# Reading a minibinder's interface with a DUF3077 protein

A lone cysteine sits on a helix of our target, the DUF3077 domain-containing protein from Pseudomonas. It belongs to a largely hydrophobic site with arginines and a short strand at its edges, and facing that site is a 94-residue minibinder. All the structures and outcomes we discuss are computed rather than measured, so real binding may differ.

Here is the target: MNENTELKTIGYTPFNYSADRALFRVNGGVPIQEALERASDLLHLAHRLAEDAAFEKSTDRYACAAHFLLEMSKAVIDDVVKVITPRPAAESKKQSEAQ

And here is the starting binder: NEELKKLIKRARKTMKEEVKQWKEEVGKYANPDQRKFVDAFVEVIDEEIDKNFDDLEKLLDDDKLDEKKFKSFLKNSPLKVIDSPPLLFEIDDN

Predicted complex (target, then binder):
């Protein structure tokens, strides 16, 4: 594979926080098309569970599961946004000046 | 046929064991607040596995299931969201 065809997740995007500690993070090196397809799958399931929660008694577990899935999909999207966001020229200049 | 029935039984058992193992591994790192959401997710996925395999067995009983449909079923399973290669999520053990 060559560099021109493969935008990949950066990784280290943490999620599922409690007391300032994340339980999970997004893994780096996953092709962004695959990562976005999985985010779409996660959102599809979360959407279905939210719908089930709207129509059924004992909805707490559906809402909690949907919340988890939404955190996962959001973390993936946030990581991919970092990949496609232009990098500041100041950071590149800092590295060359710090010889 | 009988080979496909055996494969379906094995796949169901394997997927439920994988969900159980995933829950146990995550549980080593999760605090009580995090565990609430993980446990709810695991319960839903476990139910979805059984529902999906029950539907698959109905297709087999109706003679509407072939190996192509079975392979497609495995690729679209509920566990795929967290466990398909390349792995997209890791425990953050910092």
């Amino acid at each position: 594979m060559n560099e021109n065809t493969e935008l990949k997740t950066i990784g280290y995007t943490p999620f599922n926080y409690s007391a300032d500690r994340a339980l999970f993070r997004v893994n780096g090196g996953v092709p962004i098309q695959e990562a976005l397809e999985r985010a779409s799958d996660l959102l599809h399931l979360a959407h279905r569970l939210a719908e089930d929660a709207a129509f059924e008694k004992s909805t707490d577990r559906y809402a909690c599961a949907a919340h988890f899935l939404l955190e996962m999909s959001k973390a993936v999207i946030d990581d991919v946004v970092k990949v496609i966001t232009p990098r500041p020229a100041a950071e590149s200049k800092k590295q060359s000046e710090a010889q | 046929n009988e080979e496909l029935k055996k494969l379906i039984k094995r796949a169901r058992k394997t997927m439920k064991e994988e969900v159980k193992q995933w829950k146990e591994e995550v549980g080593k790192y999760a605090n009580p607040d995090q565990r609430k959401f993980v446990d709810a997710f695991v319960e839903v996925i476990d139910e979805e596995i059984d529902k999906n395999f029950d539907d698959l067995e109905k297709l087999l009983d109706d003679d509407k299931l072939d190996e192509k449909k079975f392979k497609s079923f495995l690729k679209n399973s509920p566990l795929k969201v967290i466990d398909s290669p390349p792995l997209l999520f890791e425990i953050d053990d910092n």

Each candidate makes its changes to the best binder so far, which we call the template.

## The fourth helix, the strand and the second helix

We begin with A30T and L88A, a form predicted to perform worse than the template. Threonine at position 30 rests on target Leu23, just as alanine does. Ala88 keeps the backbone hydrogen bond to target Asn27 but loses leucine's packing against Val30, Ala35, Arg38 and Val76. That loss is a plausible cause, though neither change is tested alone.

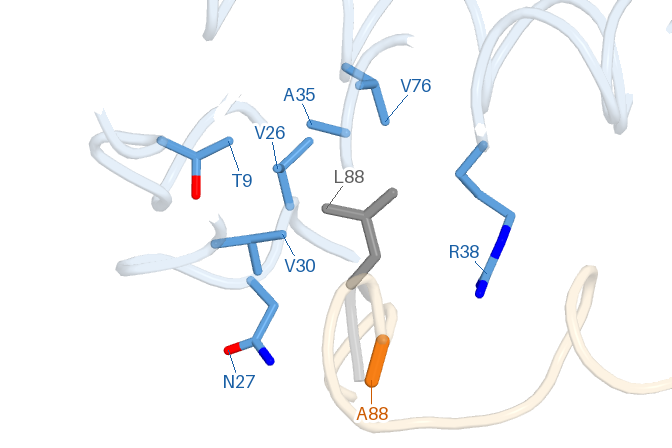
L88A, with the old side chain gray, the new one orange, and target residues including Val30, Ala35, Arg38 and Val76 blue. Here and below, any dashes link polar atoms that lie close in one sampled model; the text counts only contacts that most of the models share.

Next comes I45M, whose modelled binding surpasses the template's. In the second helix, isoleucine and methionine both only graze target Leu45, so direct contacts don't explain it. Perhaps the flexible methionine lets the binder settle differently: its Phe41 now reaches target Met72, and its Ser84 sits against target Arg38. We carry I45M forward.

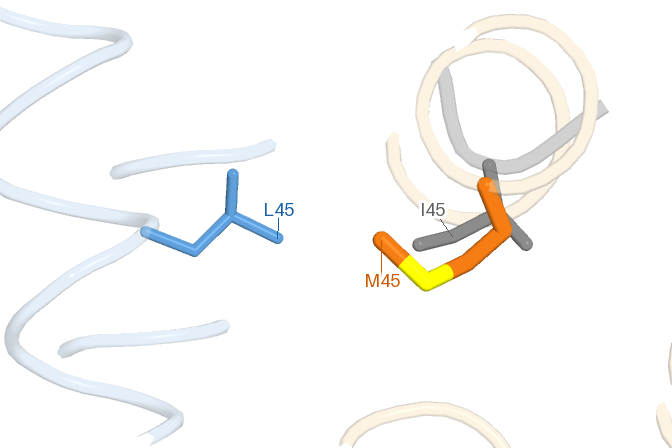
I45M beside target Leu45.

Now K36V with F89E: likely a far poorer binder than the template. Binder Lys36 ordinarily pairs with target Asp60 and leans on the cysteine, Cys64, while binder Phe89 nestles among target Phe15, Val26, Met72 and Val76. The candidate cannot be placed reliably on the target. Burying a carboxylate in that greasy pocket is probably costly, but removing the salt bridge may matter too.

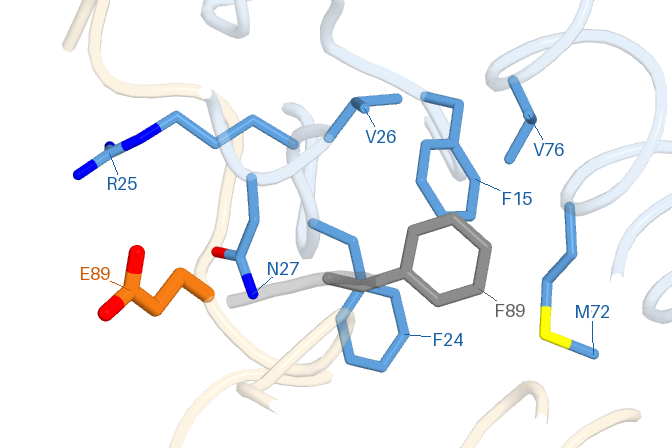
F89E laid onto the earlier design's pose, near target Phe15, Val26, Met72 and Val76.

Against the template, S84E likely loses on binding. Ser84, in the binder's fourth helix, touches target Arg38 and hydrogen-bonds to it. You might expect glutamate to make a salt bridge there, yet it finds no lasting contact. The spot seems to suit a short polar side chain.

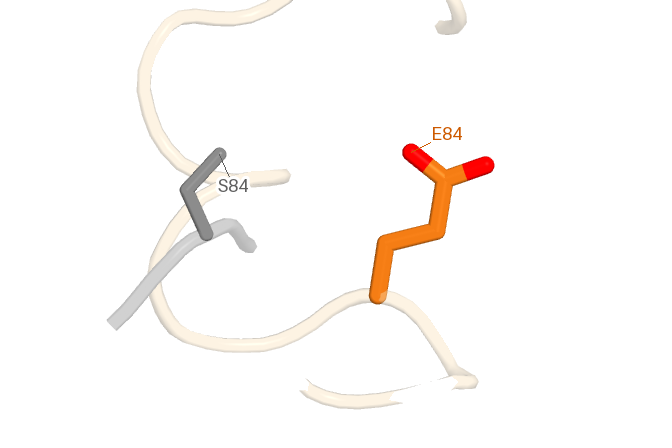
S84E, with the old binder laid onto the new pose and no target residue near enough to draw.

## The target's loop and strand edge

With Q34T, predicted affinity decreases. Binder Gln34 hydrogen-bonds to the backbone of target Asn16 and Arg21 and lies against Ser18 and Leu23. Threonine touches target Asn16 and Ser18 but makes neither bond, presumably because it lacks glutamine's reach and its amide, which can both donate and accept.

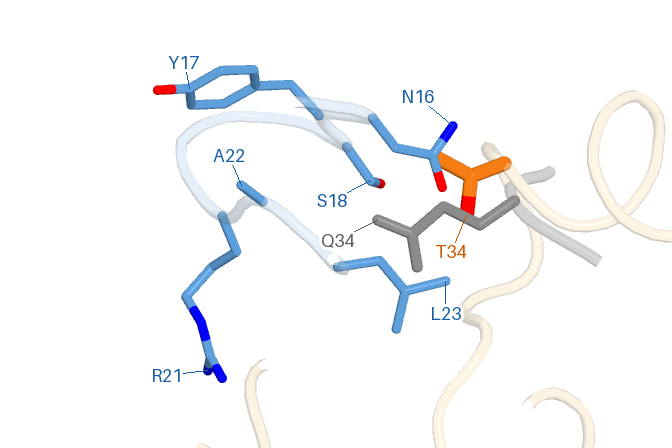
Q34T among target Asn16, Ser18, Arg21 and Leu23.

The binder with Y29P and E90K should bind about as avidly as the template. Proline settles on target Leu23, which tyrosine only brushes. Lys90 gives up glutamate's salt bridge to target Arg25 and its packing on Arg25 and Asn27, but the backbone hydrogen bond to Arg25 survives. The changes may each be mild, or they may cancel. We keep neither.

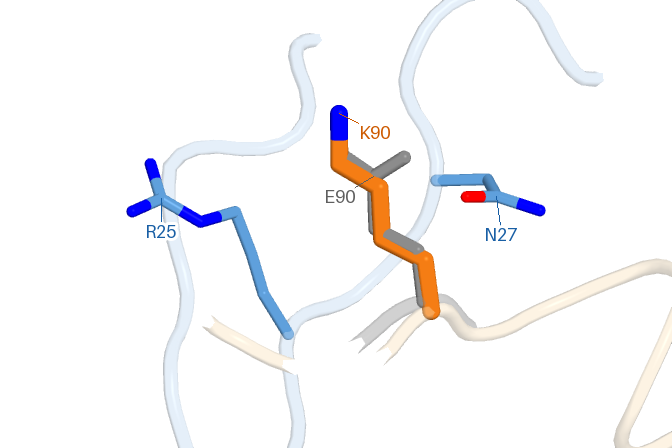
E90K beside target Arg25 and Asn27.

## The rim and the surface beyond it

The P85L form is expected to perform on a par with the template. Leucine makes fuller contact with target Met72 than proline does, but binder Lys36 and Ala40 come away from target Cys64. Gains and losses may balance, and the template stands.

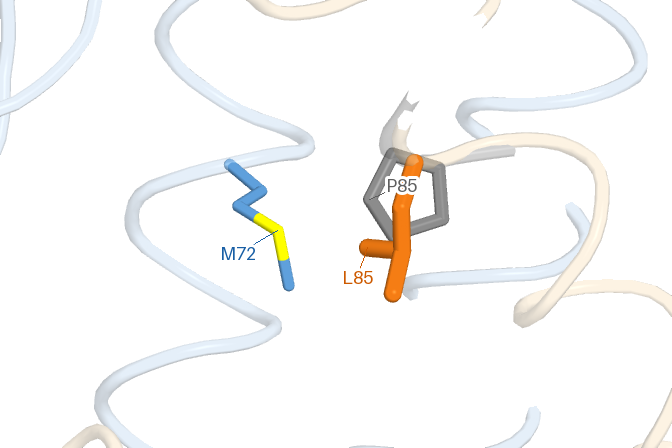
P85L beside target Met72.

For R10E, computed binding resembles the template's. Neither arginine nor glutamate holds a contact with the target from this spot in the first helix, which probably explains why reversing the charge matters so little. Arg10 stays.

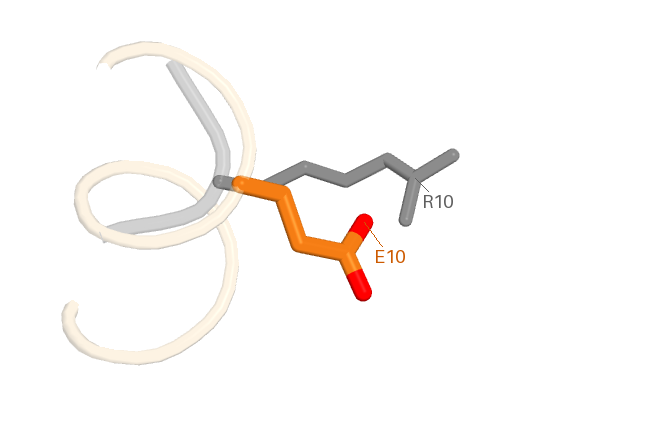
R10E, with no target residue close enough to draw.

Then D55K, in the second helix: likely a better binder than the template. Neither side chain engages the target steadily, so any effect seems indirect. Elsewhere, binder Lys80 gains a salt bridge to target Asp41, while binder Asp93 loses one to target Arg25. Longer-range electrostatics could contribute, but the contacts give no clear answer. D55K joins the template.

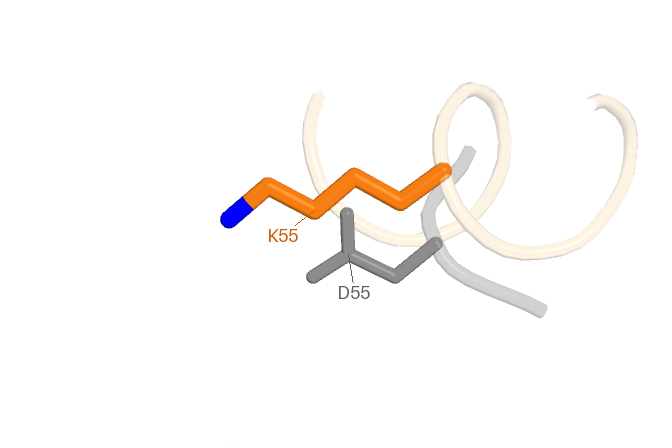
D55K, with no target residue within drawing range.

## Side chains facing the target's arginines

Against the template, E48K with E90K likely wins on binding. Glu48 has no stable partner in this template, whereas lysine lies against target Leu45, plausibly using its long hydrocarbon stem. Lys90 keeps the backbone bond to target Arg25 and the packing on Arg25 and Asn27, although like charges now replace the salt bridge. This candidate alone cannot divide the credit, and both changes go forward.

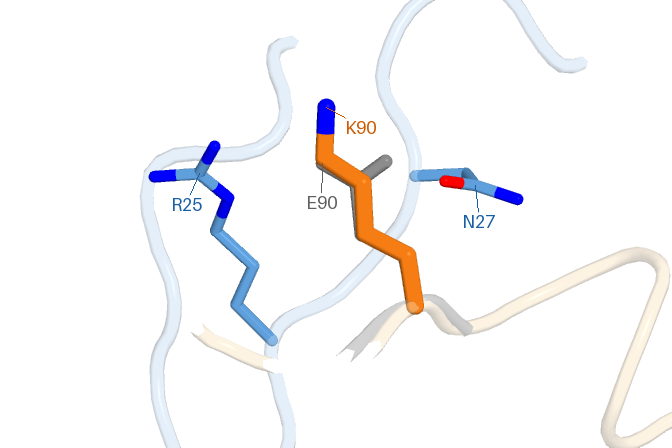
E90K alongside target Arg25 and Asn27.

After E43D and E47D, predicted affinity holds. Position 43 only skims target Arg61 with either acid. Asp47 retains the salt bridge to Arg61 but drops glutamate's hydrogen bond to target Tyr62, suggesting that bond is dispensable. The template is unchanged.

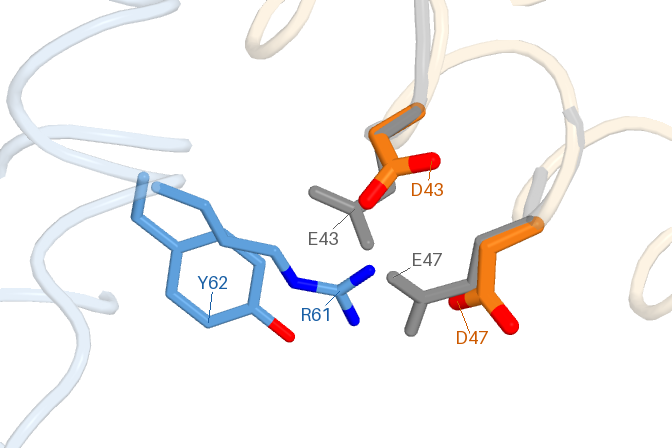
E43D and E47D near target Arg61 and Tyr62.

The binder with E47K should bind less avidly than the template. Lysine loses both the salt bridge to target Arg61 and the bond to Tyr62. Binder Glu43 picks up Arg61, apparently without making up the difference. Taken with the aspartate result, this points to negative charge as the useful feature at position 47.

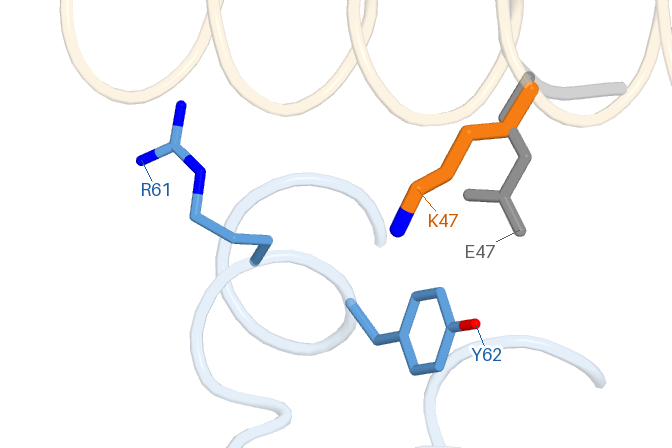
E47K near target Arg61 and Tyr62.

The form carrying Y29W and V44E is predicted to perform far worse than the template. Where tyrosine brushes target Leu23, Trp29 makes a backbone hydrogen bond to target Arg21. Glu44 takes valine's place among target Leu49, Tyr62 and Ala65, and even pairs with Arg61. That pairing may not repay the cost of stripping water from a carboxylate, though we cannot rule out the tryptophan.

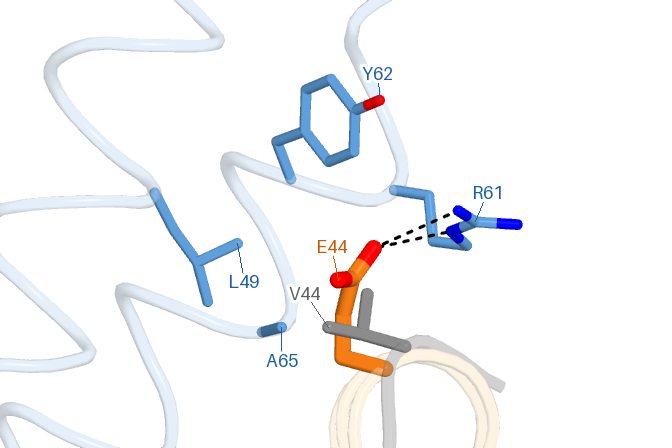
V44E among target Leu49, Arg61, Tyr62 and Ala65.

## Along the strand and across the helical face

With I91P, modelled binding trails the template's by a wide margin. Ile91, in the binder's strand, presses against target Phe24, while proline scarcely reaches Phe24 or Leu23. Proline also restricts the backbone and lacks an amide hydrogen, so it probably distorts the strand as well as thinning the packing.

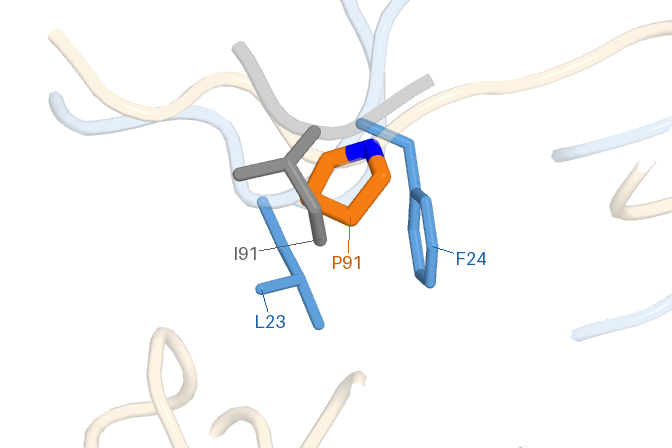
I91P beside target Leu23 and Phe24.

Now A40E: likely a poorer binder than the template. Alanine fits closely against target Arg61 and Cys64, but glutamate keeps no firm contact, despite the nearby arginine. Binder Trp22 and Val38 also lose target Phe68, and binder Phe37 loses target His67. The helices may simply meet too closely here for a large, charged side chain.

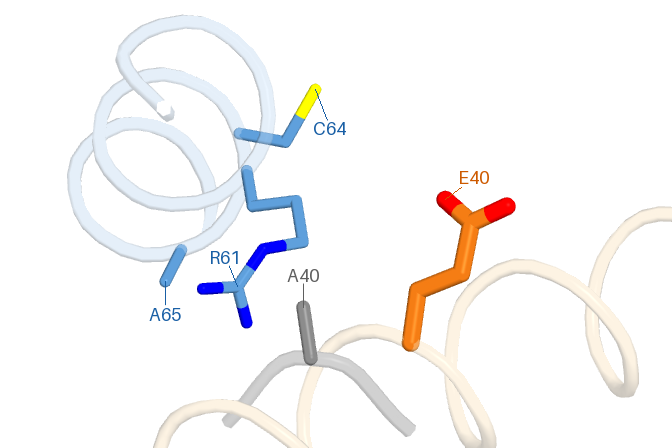
A40E near target Arg61, Cys64 and Ala65.

Against the template, K90E likely ties on binding. Glutamate restores the salt bridge to target Arg25, with the same backbone bond and packing as lysine. Charge at position 90 therefore seems to matter little, which points to E48K as the source of the earlier paired gain. Lys90 remains.

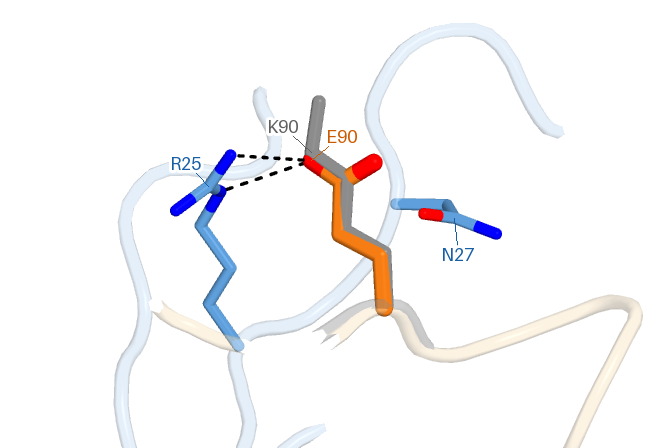
K90E beside target Arg25 and Asn27.

As a result of P78A, expected affinity decreases. Proline, in the fourth helix, just grazes target Leu45, and alanine makes no persistent contact. So small a difference explains little. Proline may instead help position this helix, since binder Lys80 and Pro85 lose their packing on target Asp41 and Met72, respectively.

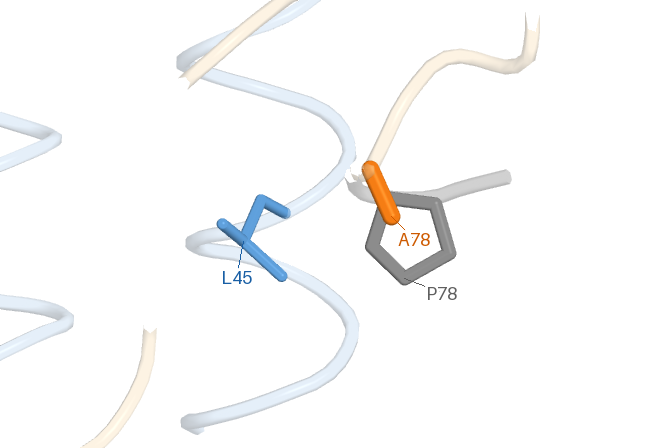
P78A near target Leu45.

The binder with I91P and D93P should bind far less avidly than the template. Position 91 again trades solid contact with target Phe24 for a glancing one, while loop position 93 has no regular partner before or after. Since I91P alone gives a large predicted loss, it is probably enough to explain this one.

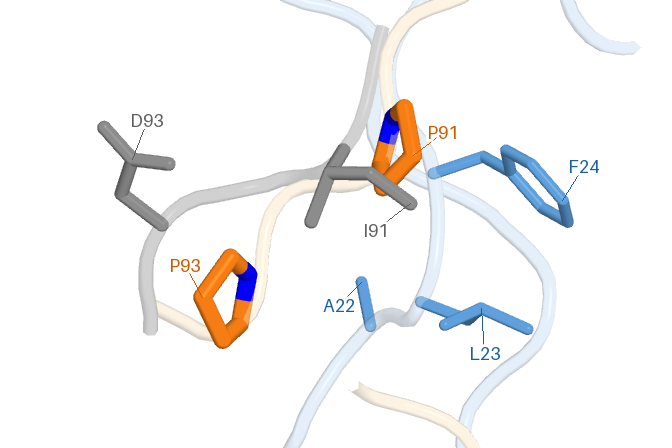
I91P and D93P near target Ala22, Leu23 and Phe24.

## The whole interface

The best design carries I45M, E48K, D55K and E90K. It is predicted to bind far better than the starting binder, through a confidently modelled interface.

Here is its sequence: NEELKKLIKRARKTMKEEVKQWKEEVGKYANPDQRKFVDAFVEVMDEKIDKNFDKLEKLLDDDKLDEKKFKSFLKNSPLKVIDSPPLLFKIDDN

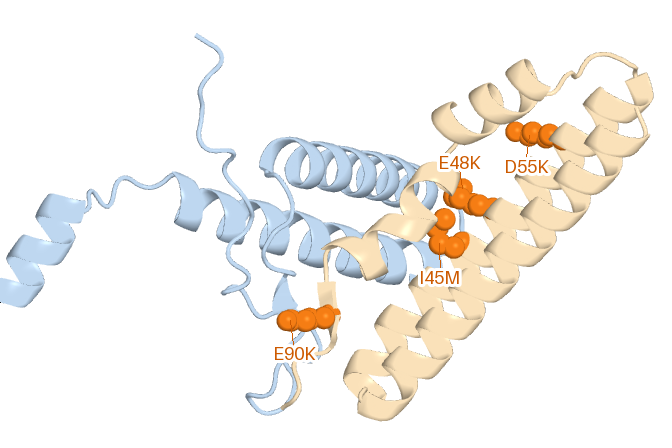
The final complex, with the target pale blue, the binder pale orange and side chains that differ from the start as orange spheres.

So what does this target want? The predictions favor a binder strand that pairs with the backbone around target Arg25, with a hydrophobic, strand-friendly residue at position 91 against target Phe24. They also favor nonpolar residues at binder positions 44, 88 and 89, though that evidence comes from paired changes.

Around this core, they favor a small residue at binder position 40, glutamine's reach at 34, a short polar group at 84, proline at 78, and an acid at 47 facing target Arg61. The binder's Lys48 appears to help by lying on target Leu45, while its Met45 and Lys55 help for less clear reasons. Position 90 accepts either charge.

The predictions argue against proline at 91, lysine at 47, glutamate at 40 or 84, and probably any acid in the hydrophobic seats at 44 and 89. A nearby target arginine is not reason enough to add an acid, because the side chain also has to fit.